Target, a DUF3558 domain-containing protein from Mycobacteroides: MTSLRAACALTLAITCASCGQPDRPEPVASEAPTSALAPLDLGRSDGTTFDPCHAFTPSELRNWGLTPQQVYAVGGVNTGLRGCEWESASNTEIWNLNMFVSNVTVQSMWDKGEKKIAVAGVDAAQHQEPEMCVVTLPAQRSSVSVNLGGDSGRAGIDLCAKAVEIAKGTLPKIPK

Starting binder, a nanobody (VHH): EVQLVESGGGLVQAGGSLRLSCVASGINFAAHSFAWYRQPPGNERDWVATISGEKKKYADSVKGRFTVSRDNAKNTLYLQMNSLEPEDTATYYCWDRFILIWGQGTLVTVSS

In silico complex, binder last:
């Protein structure tokens, strides 16, 4: 009995009859895309899909001299800041990494006088304090900051050199 | 809208005191770290003080005279400036160390 498949074909032909009733309005094809150019809200951190808290393996974190366990996570896309902190693994070199996403752009940092540097051929911003160095990378419509902090001169490393090193390892993870 | 707004600047005689305020809006203030900077007339911006949680750090030029503090319930950062000197004349800025934004500044003038 080979007629069973012919009955299924007739059933599919009946489903084609339901496509003849266009009583819903079609989308208007003429709307302007000007809303895609609106400035991002600095009260949010939603201009990139990059997630600093889950971007790295434990092995990558250890290679930078960090413990792989996060100390804490803050925020989400509906806040002006989201990211995670890791601590150095050394008992004698005491520093931490905070990696944050925000809708502040690298261009806006340069406009405010922050230093322009190159990280593996990518233009970035750098801010330095006595016990902090921040390297900020472009990330789609947002930025990612690699923020290293020391404690009372006990960092024992060049914080800006380490921030650049981590920034170099971060660039391949940031969506284009 | 995310903003940092400084106030409390003005003209003061040498030896006097001022308290600067920086009111933050549009952020989770308690979770952020802040700094004060100053820009003397015709000069570059200089770091003054940092507050991160309860840890406070000061530039050598202001240590013992200036105190940074915060009130998380009011979303406000403070700089108490005592024993002011003419060299403290500058526009003072607050800065959010995590999202990397500046306030617009408040001018302090110390006359001799």
């Amino acid at each position: 009995m080979t007629s069973l498949r012919a009955a299924c074909a007739l059933t599919l032909a009946i489903t084609c009859a339901s496509c003849g009733q266009p009583d819903r309005p079609e989308p208007v094809a003429s709307e302007a895309p000007t809303s895609a150019l609106a400035p991002l809200d600095l009260g949010r951190s939603d201009g990139t899909t990059f997630d600093p808290c889950h971007a790295f393996t434990p092995s990558e974190l250890r290679n930078w001299g960090l413990t792989p366990q996060q100390v804490y996570a803050v925020g989400g896309v509906n806040t002006g800041l989201r990211g995670c902190e890791w601590e150095s693994a050394s008992n004698t070199e005491i520093w931490n990494l905070n990696m944050f996403v925000s809708n502040v752009t690298v261009q806006s940092m340069w406009d405010k006088g922050e230093k322009k540097i190159a990280v593996a051929g990518v233009d970035a911003a750098q801010h330095q304090e006595p016990e902090m160095c921040v390297v900020t990378l472009p990330a789609q419509r947002s930025s990612v900051s690699v923020n290293l902090g020391g404690d009372s001169g006990r960092a024992g490393i060049d914080l800006c050199a380490k921030a650049v090193e981590i920034a170099k390892g971060t660039l391949p993870k940031i969506p284009k | 809208e995310v903003q940092l707004v400084e106030s409390g600047g003005g003209l003061v005689q040498a030896g006097g005191s001022l308290r600067l305020s920086c009111v933050a809006s549009g952020i989770n203030f308690a979770a952020h770290s802040f700094a004060w900077y100053r820009q003397p007339p015709g000069n570059e911006r200089d770091w003054v003080a940092t507050i991160s949680g309860e840890k406070k750090k000061y530039a050598d030029s202001v240590k013992g005279r200036f105190t940074v503090s915060r009130d998380n319930a009011k979303n406000t950062l403070y700089l108490q400036m005592n024993s002011l000197e003419p060299e403290d004349t500058a526009t003072y800025y607050c800065w959010d160390r995590f999202i990397l934004i500046w306030g617009q500044g408040t001018l302090v003038t110390v006359s001799s």

The site is a set of target strands and neighbouring loops. Target H127, E129 and M132 meet the binder's framework, CDR2 and CDR3, while target L81, F100, M109 and V134 offer nonpolar surface to CDR3. Numbering runs sequentially along each chain, without an antibody scheme.

All structures and binding changes here are computed, not measured. Each step makes substitutions in the baseline, the best design so far.

## Step 1: E54D

Binder E54, in CDR2, has no steady target contact. How does E54D alter recognition of the target?

Prediction: Recognition is about the same, so the baseline stays. D54 makes no steady contact either, and shortening an acid away from the interface probably matters little.

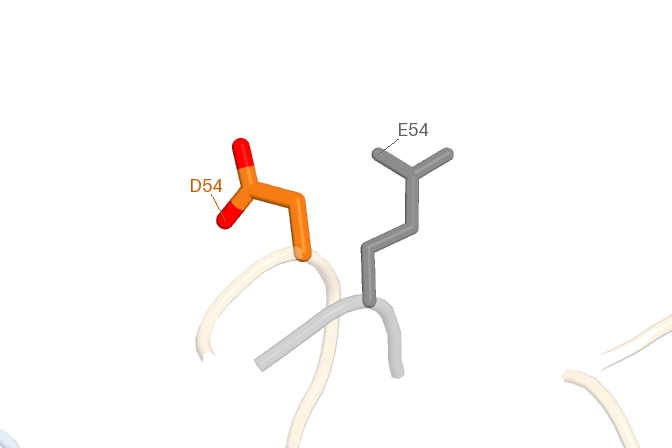
E54D, with no target residue near enough to draw; close-ups show old side chains in gray, new ones in orange and target residues in blue. The close-ups each come from a single predicted structure, whose polar contacts are dashed; the text counts only contacts that most of the models share.

## Step 2: R97L

Binder R97, in CDR3, forms a salt bridge with target E129, packs against M132 and makes a backbone hydrogen bond to N147. Does R97L lose or gain affinity?

Prediction: It loses affinity and is dropped. No reliable pose emerges. Leucine cannot pair with an acid, so the missing charge is a likely cause.

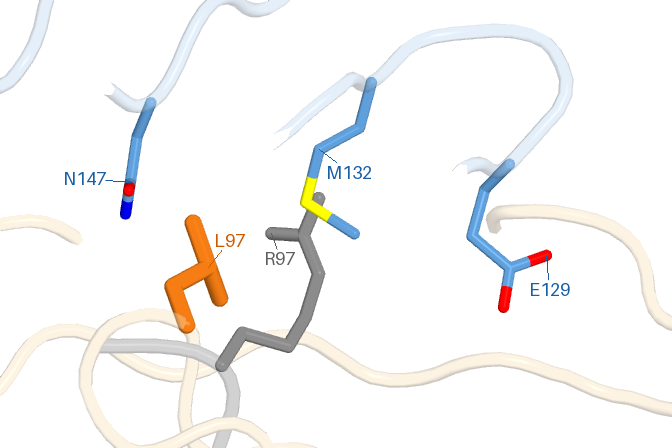
R97L with target E129, M132 and N147.

## Step 3: A31S+I101L

Binder A31, in CDR1, has no steady contact, and I101, in CDR3, grazes target V104. How should A31S+I101L rank against the baseline?

Prediction: Above it, and both substitutions carry forward. S31 has no steady contact, while L101 brushes target L42 and V104. Such light contacts hardly explain the gain, and neither substitution can take the credit alone.

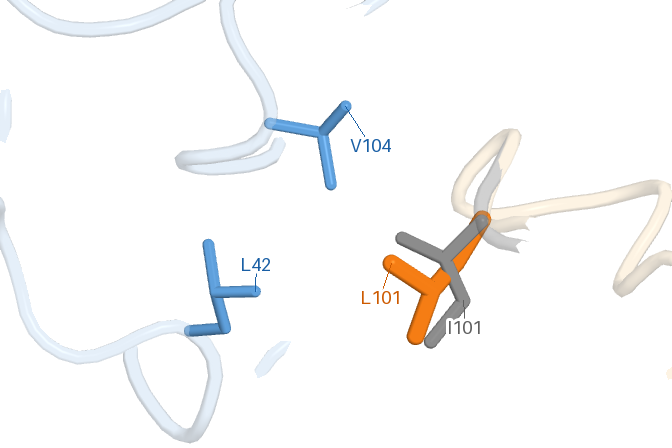
I101L with target L42 and V104.

## Step 4: S52K+I99L

Binder S52, in CDR2, has no steady contact, while I99, in CDR3, rests against target L81. What does S52K+I99L do to affinity?

Prediction: It raises affinity, and the pair joins the baseline. K52 just reaches target N98, and L99 still packs against L81. Leucine may fit this nonpolar spot better, but its effect cannot be separated from the lysine's.

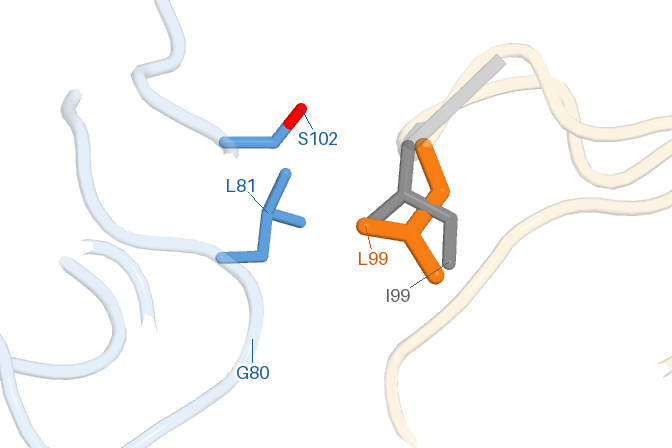
I99L with target G80, L81 and S102.

## Step 5: L101N

Binder L101 now lightly touches target L42. Does L101N hurt binding?

Prediction: Yes, binding suffers badly, and the baseline stays. N101 hydrogen-bonds to target K112, but the pose shifts. Binder K57 gains a salt bridge to target D151 and W95 meets M132, while Y37, W47 and L100 lose their packing on target H127, E129 and T136, respectively. A polar amide here seems to favor a poorer overall fit.

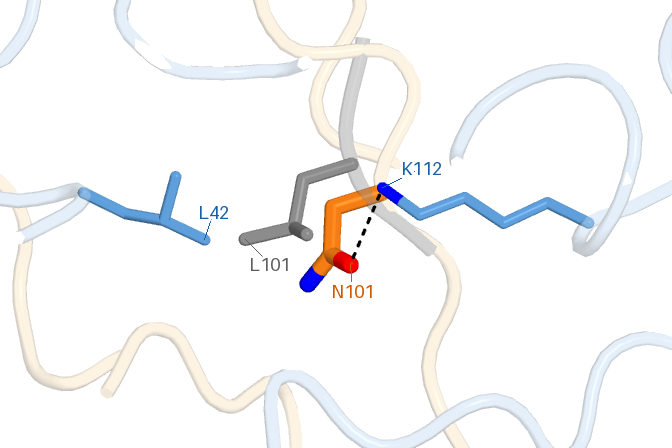
L101N with target L42 and K112.

## Step 6: G53D

Binder G53, in CDR2, has no steady target contact. Does G53D weaken or strengthen the grip?

Prediction: It strengthens the grip and is kept. D53 has no steady contact either, so the contacts do not explain the gain. Replacing a flexible glycine might steady the loop.

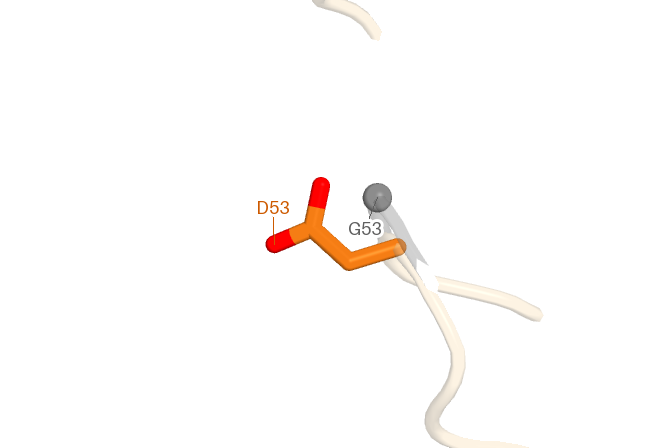
G53D, with no target residue near enough to draw.

## Step 7: K55Y+L100N

Binder K55, in CDR2, forms a salt bridge with target D151. Binder L100, in CDR3, lies against target M109, V134 and T136. How does K55Y+L100N alter recognition?

Prediction: Recognition worsens sharply, and both are discarded. Y55 has no steady contact, and N100 only skims target E114 and H127. The pose shifts, and binder R97 loses its salt bridge to target E129, despite gaining a different hydrogen bond to N147. Losing the charge pair, the hydrophobic anchor or both could be responsible.

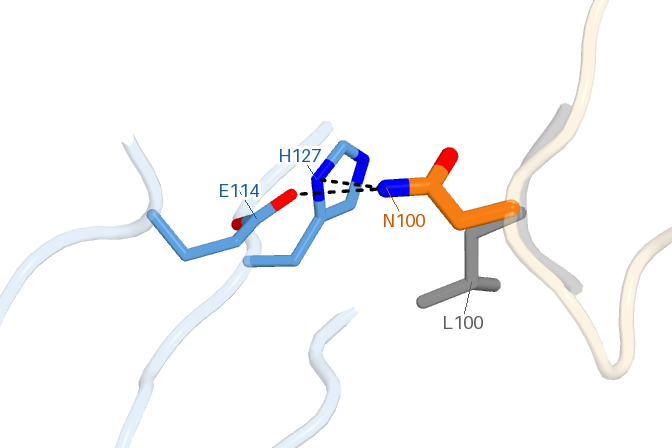
L100N with target E114 and H127, the old binder laid onto the new pose.

## Step 8: L99V

Binder L99 packs against target L81. Does L99V lose or gain affinity?

Prediction: It loses a great deal, so leucine stays. V99 still meets target L81, but binder T50 loses its hydrogen bond to target E129. The shorter, beta-branched side chain may seat CDR3 differently, though the contacts only partly explain so large a drop.

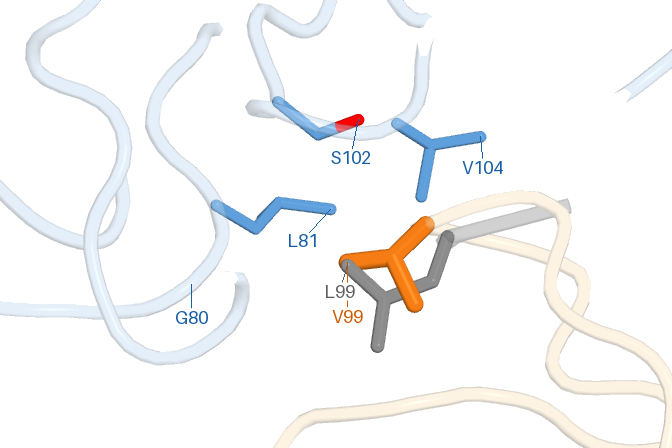
L99V with target G80, L81, S102 and V104.

## Step 9: L99F

The baseline still has L99 against target L81. Where should L99F rank?

Prediction: Below the baseline, which stands. F99 lies against target G80 and V104 instead. Binder W95 and W102 gain packing, but H32 and F98 lose target L81, and K57 loses its salt bridge to target E131. The ring is probably too bulky to fit without disturbing its neighbours.

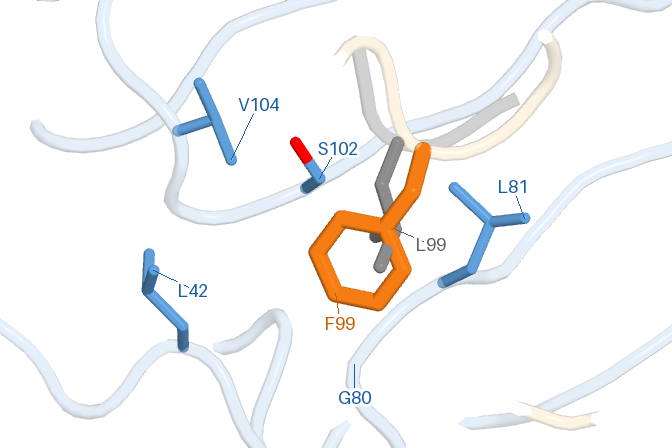
L99F with target L42, G80, L81, S102 and V104.

## Step 10: R97S

Binder R97 pairs with target E129, packs against it and M132, and bonds to N147 through the backbone. What does R97S do to affinity?

Prediction: It lowers affinity and is dropped. S97 keeps the M132 and N147 contacts but loses E129, and binder K57 parts from target E131. As with leucine, the result suggests that arginine's reach and positive charge matter.

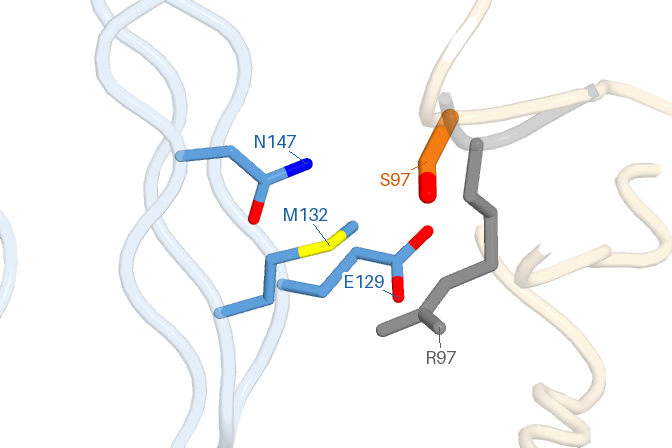
R97S with target E129, M132 and N147.

## Step 11: T50H

Binder T50, in CDR2, hydrogen-bonds to target E129. Does T50H hurt binding?

Prediction: No, it is essentially neutral, and T50 remains. H50 also bonds to target E129, so either hydrogen-bond donor appears to serve.

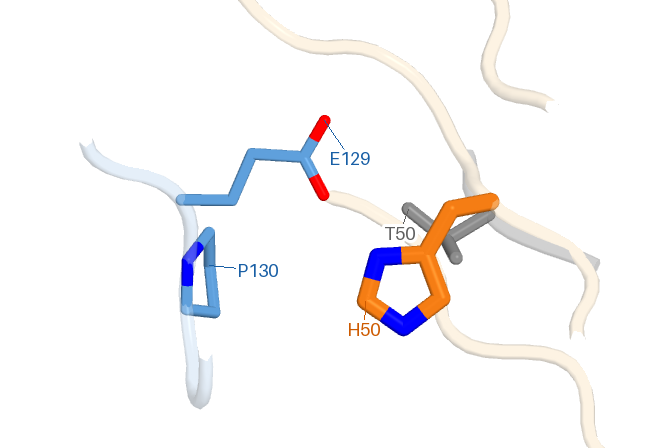
T50H with target E129 and P130.

## Step 12: A35H+W95I

Binder A35, in CDR1, grazes target E129, and W95, in CDR3, packs against target H127. Does A35H+W95I weaken or strengthen the grip?

Prediction: It weakens the grip greatly, and neither is kept. H35 meets target M132, but I95 has no steady contact. The pose shifts: binder K52 finds target E85, while Y37, W47 and T50 lose contacts around target H127 and E129. Crowding at 35 or the loss of the broad ring at 95 could each unseat this region.

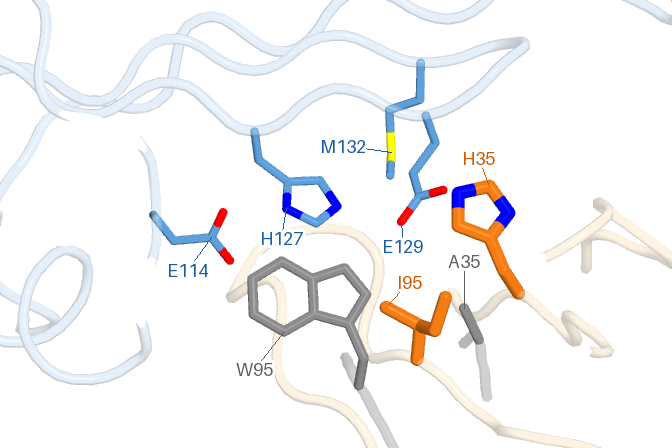
A35H+W95I with target E114, H127, E129 and M132.

## Step 13: F98N

Binder F98, in CDR3, packs against target L81 and F100. How does F98N alter recognition?

Prediction: Recognition improves, giving a new baseline. Binder N98 only brushes those residues, and binder L100 loses its packing on target T136. Reduced contact does not explain the gain, though a smaller side chain might let the loop settle more comfortably.

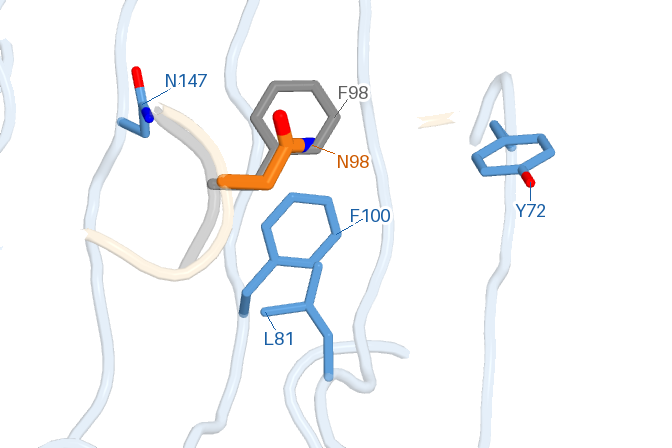
F98N with target Y72, L81, F100 and N147.

## Step 14: K56I

Binder K56, in CDR2, has no steady target contact. Does K56I lose or gain affinity?

Prediction: It loses affinity, so lysine stays. I56 has no steady contact either, leaving no direct explanation. The change may affect how the loop presents the neighbouring binder K55 and K57.

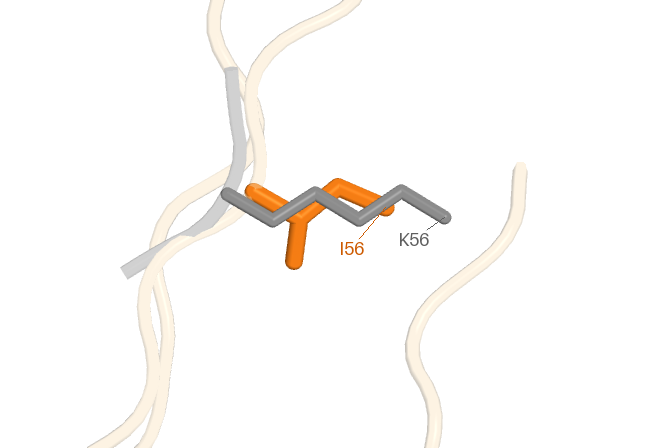
K56I, with no target residue near enough to draw.

## Step 15: L99Y

Binder L99 still rests on target L81. How should L99Y rank against the baseline?

Prediction: Below it, and leucine is retained. Y99 packs against target G80, L81 and V104 and hydrogen-bonds to the backbone of L42. The added contacts do not pay off, perhaps because this ring, like phenylalanine's, is too large for the spot.

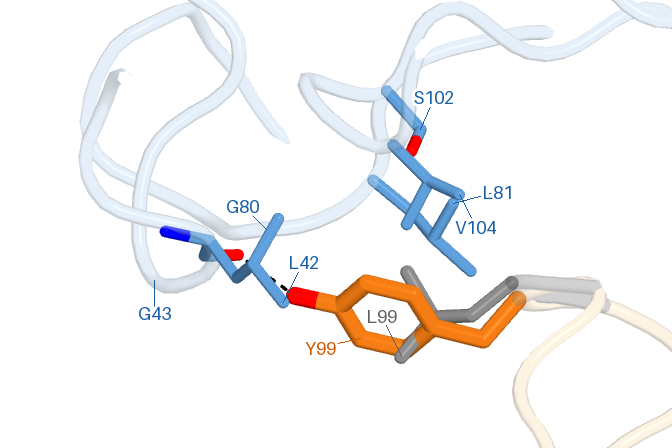
L99Y with target L42, G43, G80, L81, S102 and V104.

## Step 16: A35E+L99G

Binder A35 lightly touches target E129, and L99 packs against target L81. What does A35E+L99G do to affinity?

Prediction: It lowers affinity steeply, and both are discarded. The complex has no dependable pose. E35 would put an acid beside target E129, while G99 removes a packing side chain and loosens the loop. Either could account for the loss.

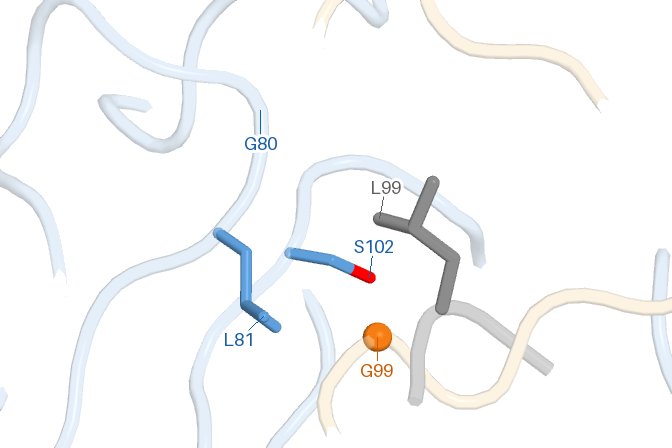
L99G with target G80, L81 and S102.

## Step 17: L101I

Binder L101 skims target L42 and V104. Does L101I hurt binding?

Prediction: No, it helps, and it is kept. I101 packs against target V104, a firmer nonpolar contact that may explain the gain. This restores the starting residue, so the gain in step 3 may have come from A31S, or the preference may have changed with the surrounding loop.

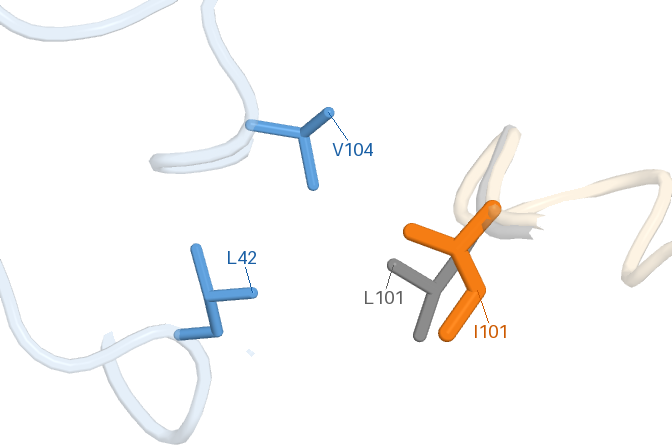
L101I with target L42 and V104.

## What this target wants

The best design carries A31S+S52K+G53D+F98N+I99L. It has a confidently modelled interface and is predicted to bind far better than the start.

Its sequence: EVQLVESGGGLVQAGGSLRLSCVASGINFASHSFAWYRQPPGNERDWVATIKDEKKKYADSVKGRFTVSRDNAKNTLYLQMNSLEPEDTATYYCWDRNLLIWGQGTLVTVSS

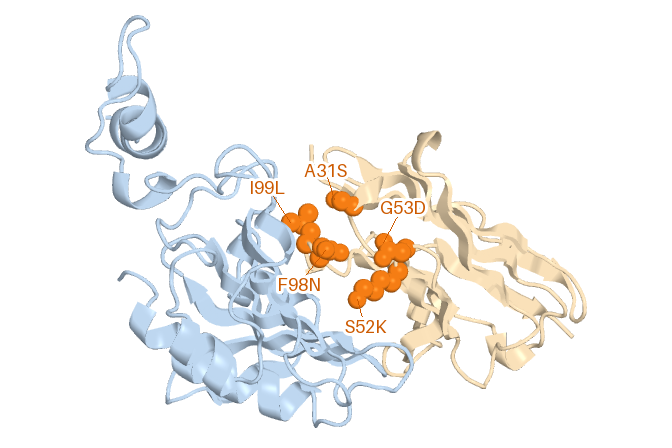
The final complex, with the target pale blue, the binder pale orange and side chains that differ from the start as orange spheres.

The predictions favor a polar and aromatic cluster around target E129 and H127. Binder R97 supplies the positive charge, Y37 and a donor at 50 (threonine or histidine) supply hydrogen bonds, and W47 and W95 provide packing. Nearby, binder K55 and K57 pair with target D151 and E131. In the framework, V2 meets target L42, R45 bonds to the backbone of K112, and W102 contacts K112, E114 and H127.

In CDR3, they favor medium-sized aliphatic side chains: L100 against target M109 and V134, with L99 and I101 both against V104 in the final pose. Asparagine is preferred to phenylalanine at binder position 98. In CDR2, D53 and K56 are favored without any steady contact.

The predictions argue against removing arginine at 97, placing valine or an aromatic ring at 99, or putting asparagine at 101. Enlarging A35, shrinking W95, replacing K55, making L100 polar and putting glycine at 99 also look risky, although each was tried only as part of a pair. A new contact appears to be worth little if it unsettles the rest of the interface.